# Antibody Fv mutations against a Roadblock/LAMTOR2 domain-containing protein from Candidatus Poseidoniales

Target (residues unprefixed): MRANAYSPPTSPRNVIERLMRPLVSLDDVISLTVFEHDGFVIYQSENNSNHTAHQLGRWIELLSTVADTKNLTLVLENGHIILRKEKKFNVVLDLTRQANLGRARQTLEDCINELL

Starting Fv (heavy chain H:, light chain L:, each numbered sequentially): VH: QVQLVQSGAEVKKPGASVKVSCKASGYTSTNYVMHWVRQAPGQGLEWMGTINFGSGETNYAQKFQGRVSMTRDTSTSTVYMELSSLRYEDTAVYYCARADPEEPILYLGHLYGPMDYWGQGTLVTVSS VL: QSVLTQPASVSGSPGQSITISCTGTSSDDVEYNVVSWYQQHPGKAPKLMIYEVSLRPSGVSSRFSGSKSGNTASLTISGLQAEDEADYYCFSPAGGGNLVFGGGTKLTVL

All structures and binding effects reported here were computed, not measured experimentally.

## L:Val30Glu and L:Val53Trp

L:Val30 (CDR-L1) grazed target His80 and Arg97, while L:Val53 (CDR-L2) packed against Asn100. The L:Val30Glu/L:Val53Trp candidate was dropped, with far weaker predicted binding than the starting design, the initial reference. No reliable binding pose emerged, so neither the new charge nor the added bulk could be singled out.

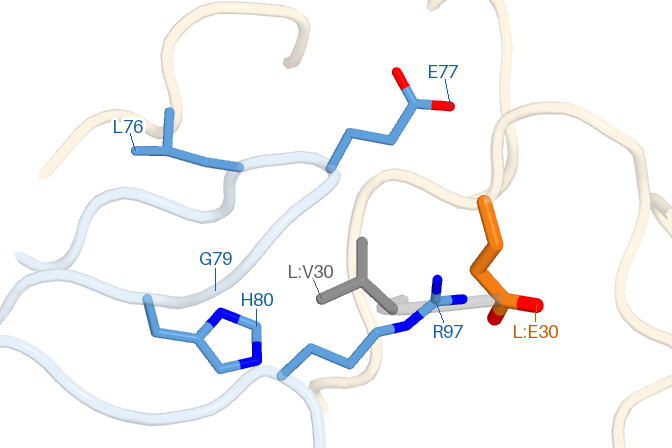
L:Val30Glu overlaid on the earlier pose near His80 and Arg97, with the old side chain gray, the new one orange and target residues blue. Dashes in these pictures mark polar contacts in a single prediction; the discussion ignores those that don't recur across predictions.

## L:Ser54Asn and L:Leu55Arg

In CDR-L2, L:Ser54 hydrogen-bonded to Asn100 and L:Leu55 lay against Gly102. The predicted affinity conferred by L:Ser54Asn and L:Leu55Arg trailed far behind the reference. This complex could not be modelled reliably either. Repulsion from target Arg103 and Arg105 was one possible cause.

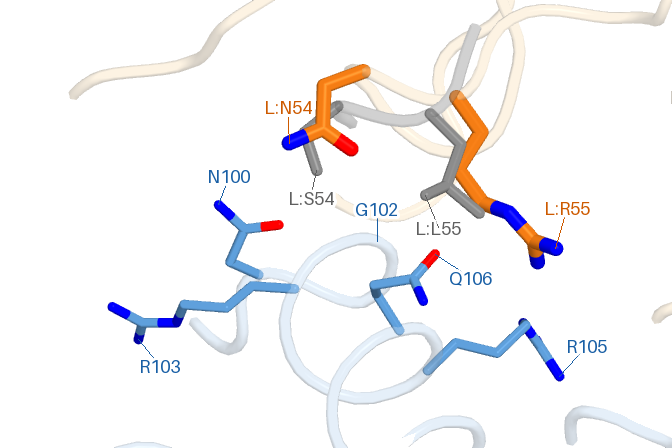
L:Leu55Arg and L:Ser54Asn with Asn100, Gly102, Arg103 and Arg105.

## H:Pro104Tyr

H:Pro104 (CDR-H3) packed against Thr69, Asn71 and Leu72 and formed a backbone hydrogen bond with Thr73. H:Pro104Tyr was predicted to be beneficial, and the candidate became the reference.

Tyrosine packed against Val66 and paired its backbone with both Asn71 and Thr73. H:Pro101 and H:Glu102 also gained backbone hydrogen bonds along Thr69–Asn71, although some packing elsewhere was lost. Unlike proline, tyrosine has a backbone NH, which probably helped extend the pairing along the target strand.

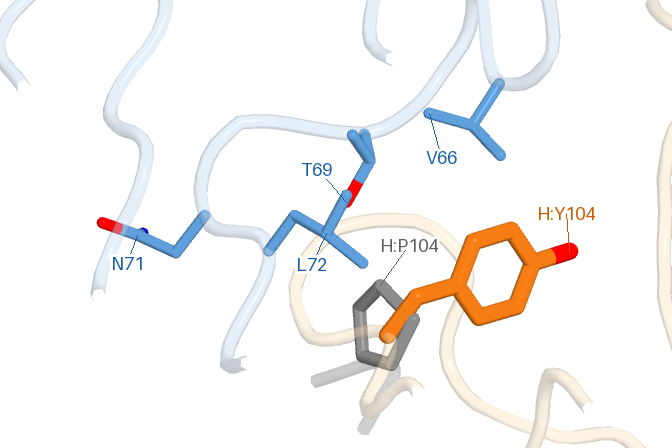
H:Pro104Tyr with Val66, Thr69, Asn71 and Leu72.

## L:Glu52Asp

L:Glu52 (CDR-L2) hydrogen-bonded to Thr73, packed against Leu101 and formed a salt bridge with Arg105. With L:Glu52Asp, modelled affinity was essentially preserved, and the reference was unchanged. Aspartate kept the salt bridge but traded the other contacts for a backbone hydrogen bond with Gly102, suggesting that glutamate's longer reach was dispensable.

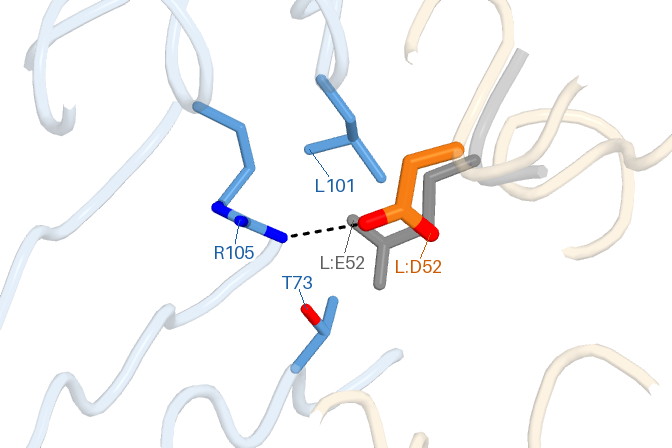
L:Glu52Asp with Thr73, Leu101 and Arg105.

## H:Glu102Leu

H:Glu102 (CDR-H3) hydrogen-bonded through its backbone to Thr69, Lys70 and Asn71. The model suggested that H:Glu102Leu left affinity far lower than before. Only the Lys70 bond disappeared, which hardly explained so large an effect. An acidic side chain may have suited the neighborhood of this lysine better than a hydrophobic one.

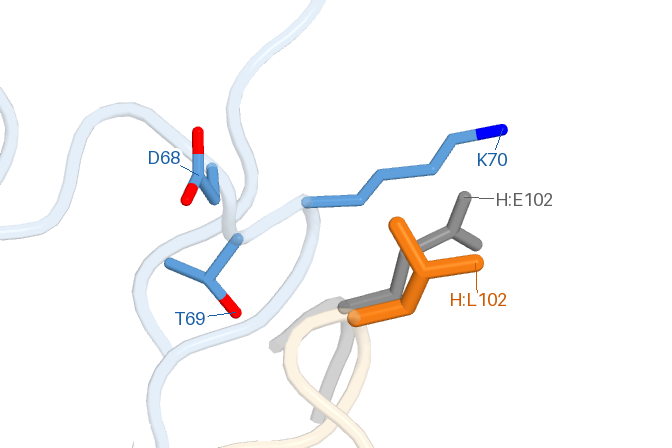
H:Glu102Leu with Asp68, Thr69 and Lys70.

## H:Ser29Asn and L:Asp28Ala

H:Ser29 (CDR-H1) hydrogen-bonded to Asp68, and L:Asp28 (CDR-L1) made marginal contact with Arg97. The H:Ser29Asn/L:Asp28Ala candidate was predicted to bind worse and was discarded.

Asparagine kept the Asp68 bond and added packing, whereas alanine made no lasting contact. The H:Glu102–Lys70 bond and the contacts of L:Val30 with His80 were lost. Removing a negative charge near Arg97 may have contributed, but the mutations were not separated.

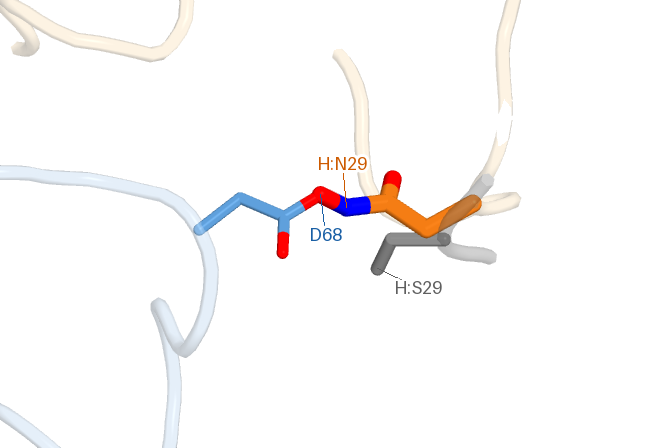
H:Ser29Asn with Asp68.

## H:Glu102Asp

H:Glu102 bonded to Thr69, Lys70 and Asn71 through its main chain. The predicted affinity conferred by H:Glu102Asp exceeded that of the reference, and the mutation was carried forward.

Aspartate packed against Lys70 and hydrogen-bonded to Asn71. H:Glu103 gained packing with Asn71, and H:Tyr104 shifted from Val66 to Ala67 and Thr69, while the H:Ser29–Asp68 and H:Leu111–Val66 contacts lapsed. The shorter side chain probably seated the loop better while retaining the charge that leucine had removed.

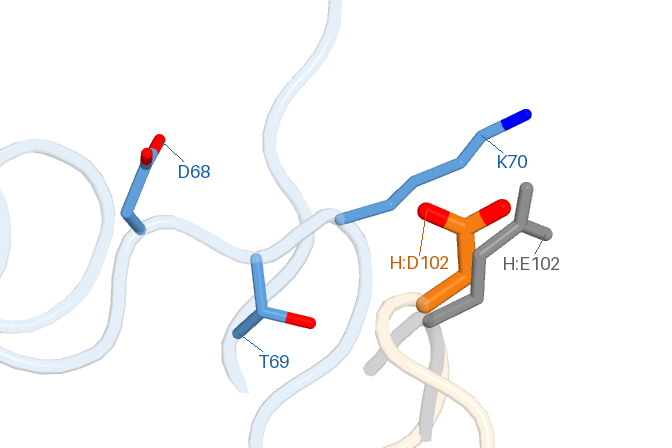
H:Glu102Asp with Asp68, Thr69 and Lys70.

## H:Glu103Val and L:Val30Ile

H:Glu103 (CDR-H3) packed against Asn71 and formed a salt bridge with Arg105; L:Val30 rested against His80 and Arg97. H:Glu103Val with L:Val30Ile was computed to be strongly detrimental and was rejected.

Valine only brushed Arg105, isoleucine held no stable contact, and H:Tyr104 lost its packing with Ala67 and Thr69. The missing salt bridge was a likely cause, though both mutations removed contacts.

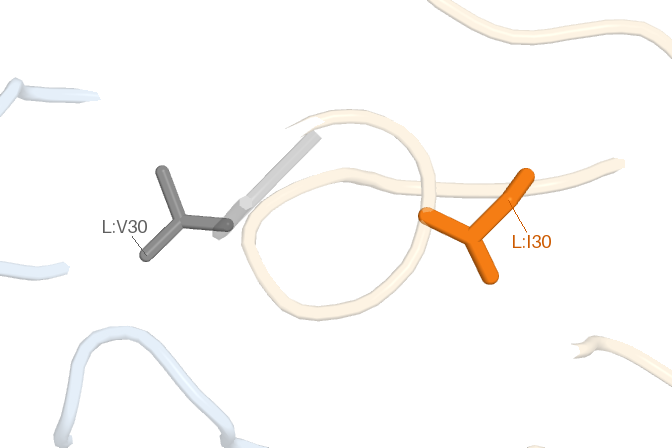
L:Val30Ile with the earlier binder overlaid on the new pose and no target residue near enough to draw.

## H:Ile105Tyr and L:Asn33Ile

H:Ile105 (CDR-H3) lightly touched Leu72, Thr73 and Val75. L:Asn33 (CDR-L1) packed against His80 and Leu101 and hydrogen-bonded to His80 and the Arg97 backbone. With H:Ile105Tyr and L:Asn33Ile, predicted affinity fell sharply.

Tyrosine packed against Thr73, and isoleucine against His80, Ala99 and Leu101. However, both asparagine hydrogen bonds vanished, as did some packing by H:Asp102, H:Glu103 and H:Tyr104. The added nonpolar contact apparently did not offset these losses, which could have stemmed from either mutation.

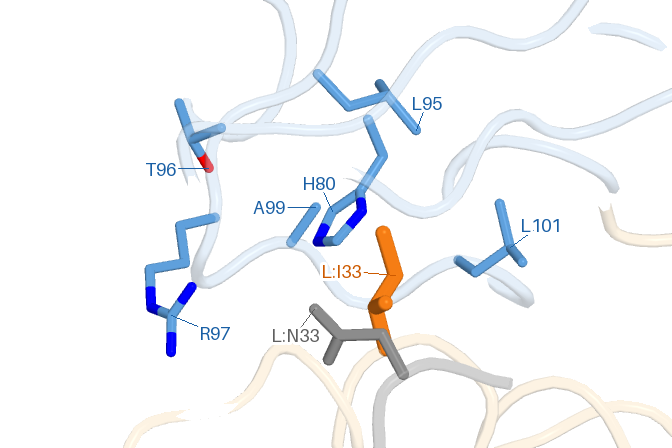
L:Asn33Ile with His80, Arg97, Ala99 and Leu101.

## H:Leu111Ala and L:Val34Ile

H:Leu111 (CDR-H3) packed against Ala67 in a target helix, and L:Val34 (CDR-L1) against Val75. The model suggested that H:Leu111Ala with L:Val34Ile left affinity much lower than before.

Isoleucine kept Val75 and added Leu101, but alanine had no persistent target contact. Leaving the helix surface uncovered was the more plausible cause, although it was not isolated.

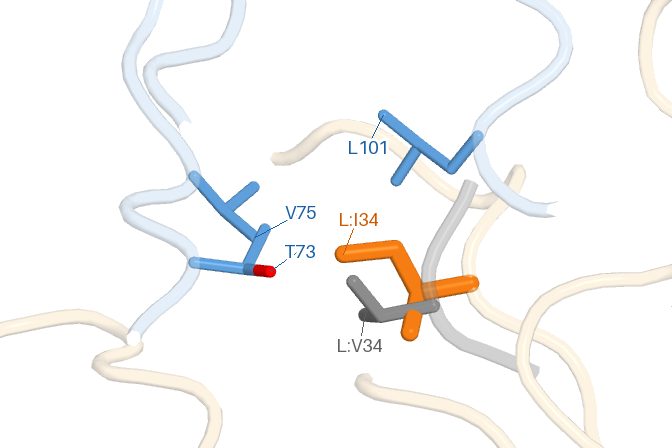
L:Val34Ile with Thr73, Val75 and Leu101.

## H:Leu111Phe and L:Glu52Ile

H:Leu111 contacted Ala67, while L:Glu52 at this stage hydrogen-bonded to Thr73 and the Gly102 backbone. The H:Leu111Phe/L:Glu52Ile candidate was predicted to bind better and was kept as the reference.

Phenylalanine covered Val66, Ala67 and Leu72, and isoleucine packed against Leu101. H:Asn31 gained a hydrogen bond to the Val66 backbone, and L:Glu31 replaced L:Asp28 as the salt-bridge partner of Arg97. Better matching of hydrophobic surfaces probably helped, but neither mutation could be credited alone.

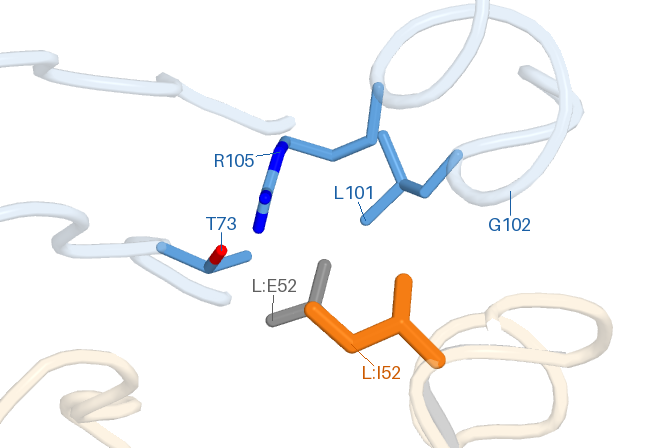
L:Glu52Ile with Thr73, Leu101, Gly102 and Arg105.

## H:Glu103Asp and H:Tyr104Leu

H:Glu103 engaged Asn71 and formed the Arg105 salt bridge; H:Tyr104 packed against Ala67 and Thr69 and paired with the Asn71 and Thr73 backbone. The predicted affinity conferred by H:Glu103Asp and H:Tyr104Leu roughly equalled that of the reference, which was retained.

Aspartate lost Asn71 but kept the salt bridge. Leucine kept both backbone bonds and packed against Val66 and Thr69. Charge at H:103 and backbone pairing at H:104 thus seemed more important than the exact side chains.

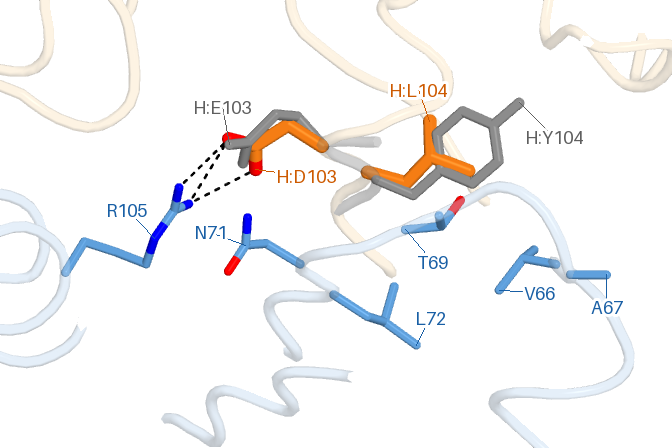
H:Tyr104Leu and H:Glu103Asp with Val66, Thr69, Asn71 and Arg105.

## H:Ser29Lys and H:Glu103Met

H:Ser29 by now only skimmed Asp68, whereas H:Glu103 held both Asn71 and Arg105. H:Ser29Lys with H:Glu103Met was predicted to be highly detrimental.

Lysine packed against Asp68 without a salt bridge. Methionine scarcely touched Asn71 or Arg105, and H:Asp102 lost its Lys70 packing and backbone pairing with Asn71. Methionine resembles glutamate in length, so the result again pointed to the lost charge, although lysine may have contributed.

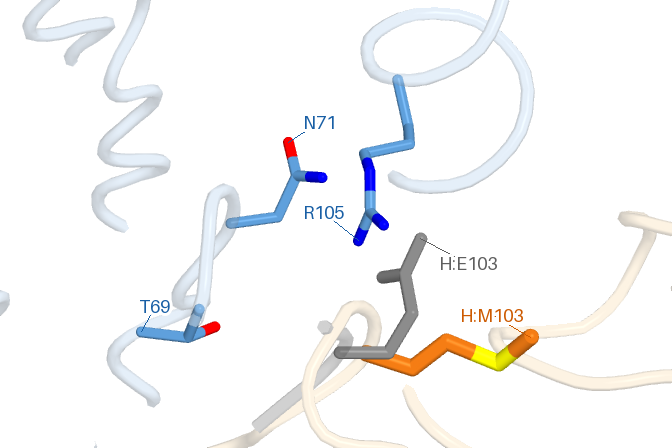
H:Glu103Met with Thr69, Asn71 and Arg105.

## H:Glu103Thr and L:Asn33Thr

H:Glu103 contacted Asn71 and Arg105 as before. L:Asn33 packed against His80 and Leu101 and hydrogen-bonded to the Ala99 and Leu101 backbone. With H:Glu103Thr and L:Asn33Thr, modelled affinity dropped steeply.

H:Thr103 made a hydrogen bond to Arg105 in place of the salt bridge, and L:Thr33 retained only Leu101 packing. A short hydroxyl side chain appeared to be an inadequate substitute at one or both positions.

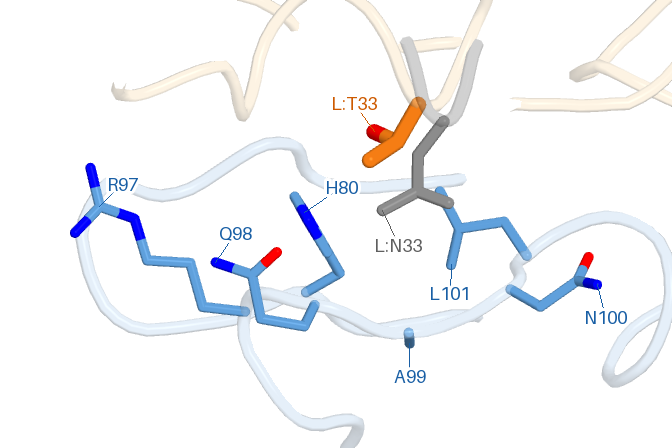
L:Asn33Thr with His80, Ala99 and Leu101.

## The best design and the target's preferences

The best design carried H:Glu102Asp, H:Pro104Tyr, H:Leu111Phe and L:Glu52Ile. It was predicted to bind far better than the starting Fv, with a confidently modelled interface.

Its sequence was: VH: QVQLVQSGAEVKKPGASVKVSCKASGYTSTNYVMHWVRQAPGQGLEWMGTINFGSGETNYAQKFQGRVSMTRDTSTSTVYMELSSLRYEDTAVYYCARADPDEYILYLGHFYGPMDYWGQGTLVTVSS VL: QSVLTQPASVSGSPGQSITISCTGTSSDDVEYNVVSWYQQHPGKAPKLMIYIVSLRPSGVSSRFSGSKSGNTASLTISGLQAEDEADYYCFSPAGGGNLVFGGGTKLTVL

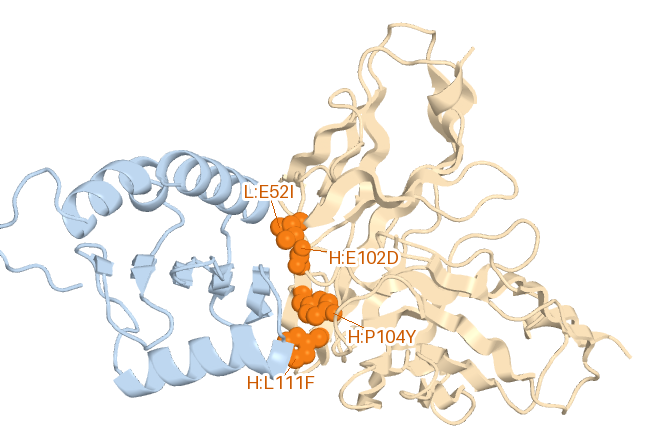
The final complex, with the target pale blue, the binder pale orange and the mutated side chains as orange spheres.

The predictions favored a CDR-H3 whose backbone paired with the target's Asn71–Val75 strand through H:102, H:104 and H:106. They preferred aspartate at H:102 beside Lys70, an acid at H:103 facing Arg105, and tyrosine, or possibly leucine, at H:104. Mutations made only in pairs further suggested a large hydrophobic residue at H:111 over Val66, Ala67 and Leu72, and a hydrogen-bonding asparagine at L:33. L:52 accommodated either acid or, alongside H:Phe111, isoleucine against Leu101.

The predictions argued against leucine at H:102 and proline at H:104. With less certainty, because the mutations were paired, they disfavored uncharged residues at H:103, alanine at H:111, replacement of L:Asn33 or L:Val30, and the larger side chains tried at L:53–55.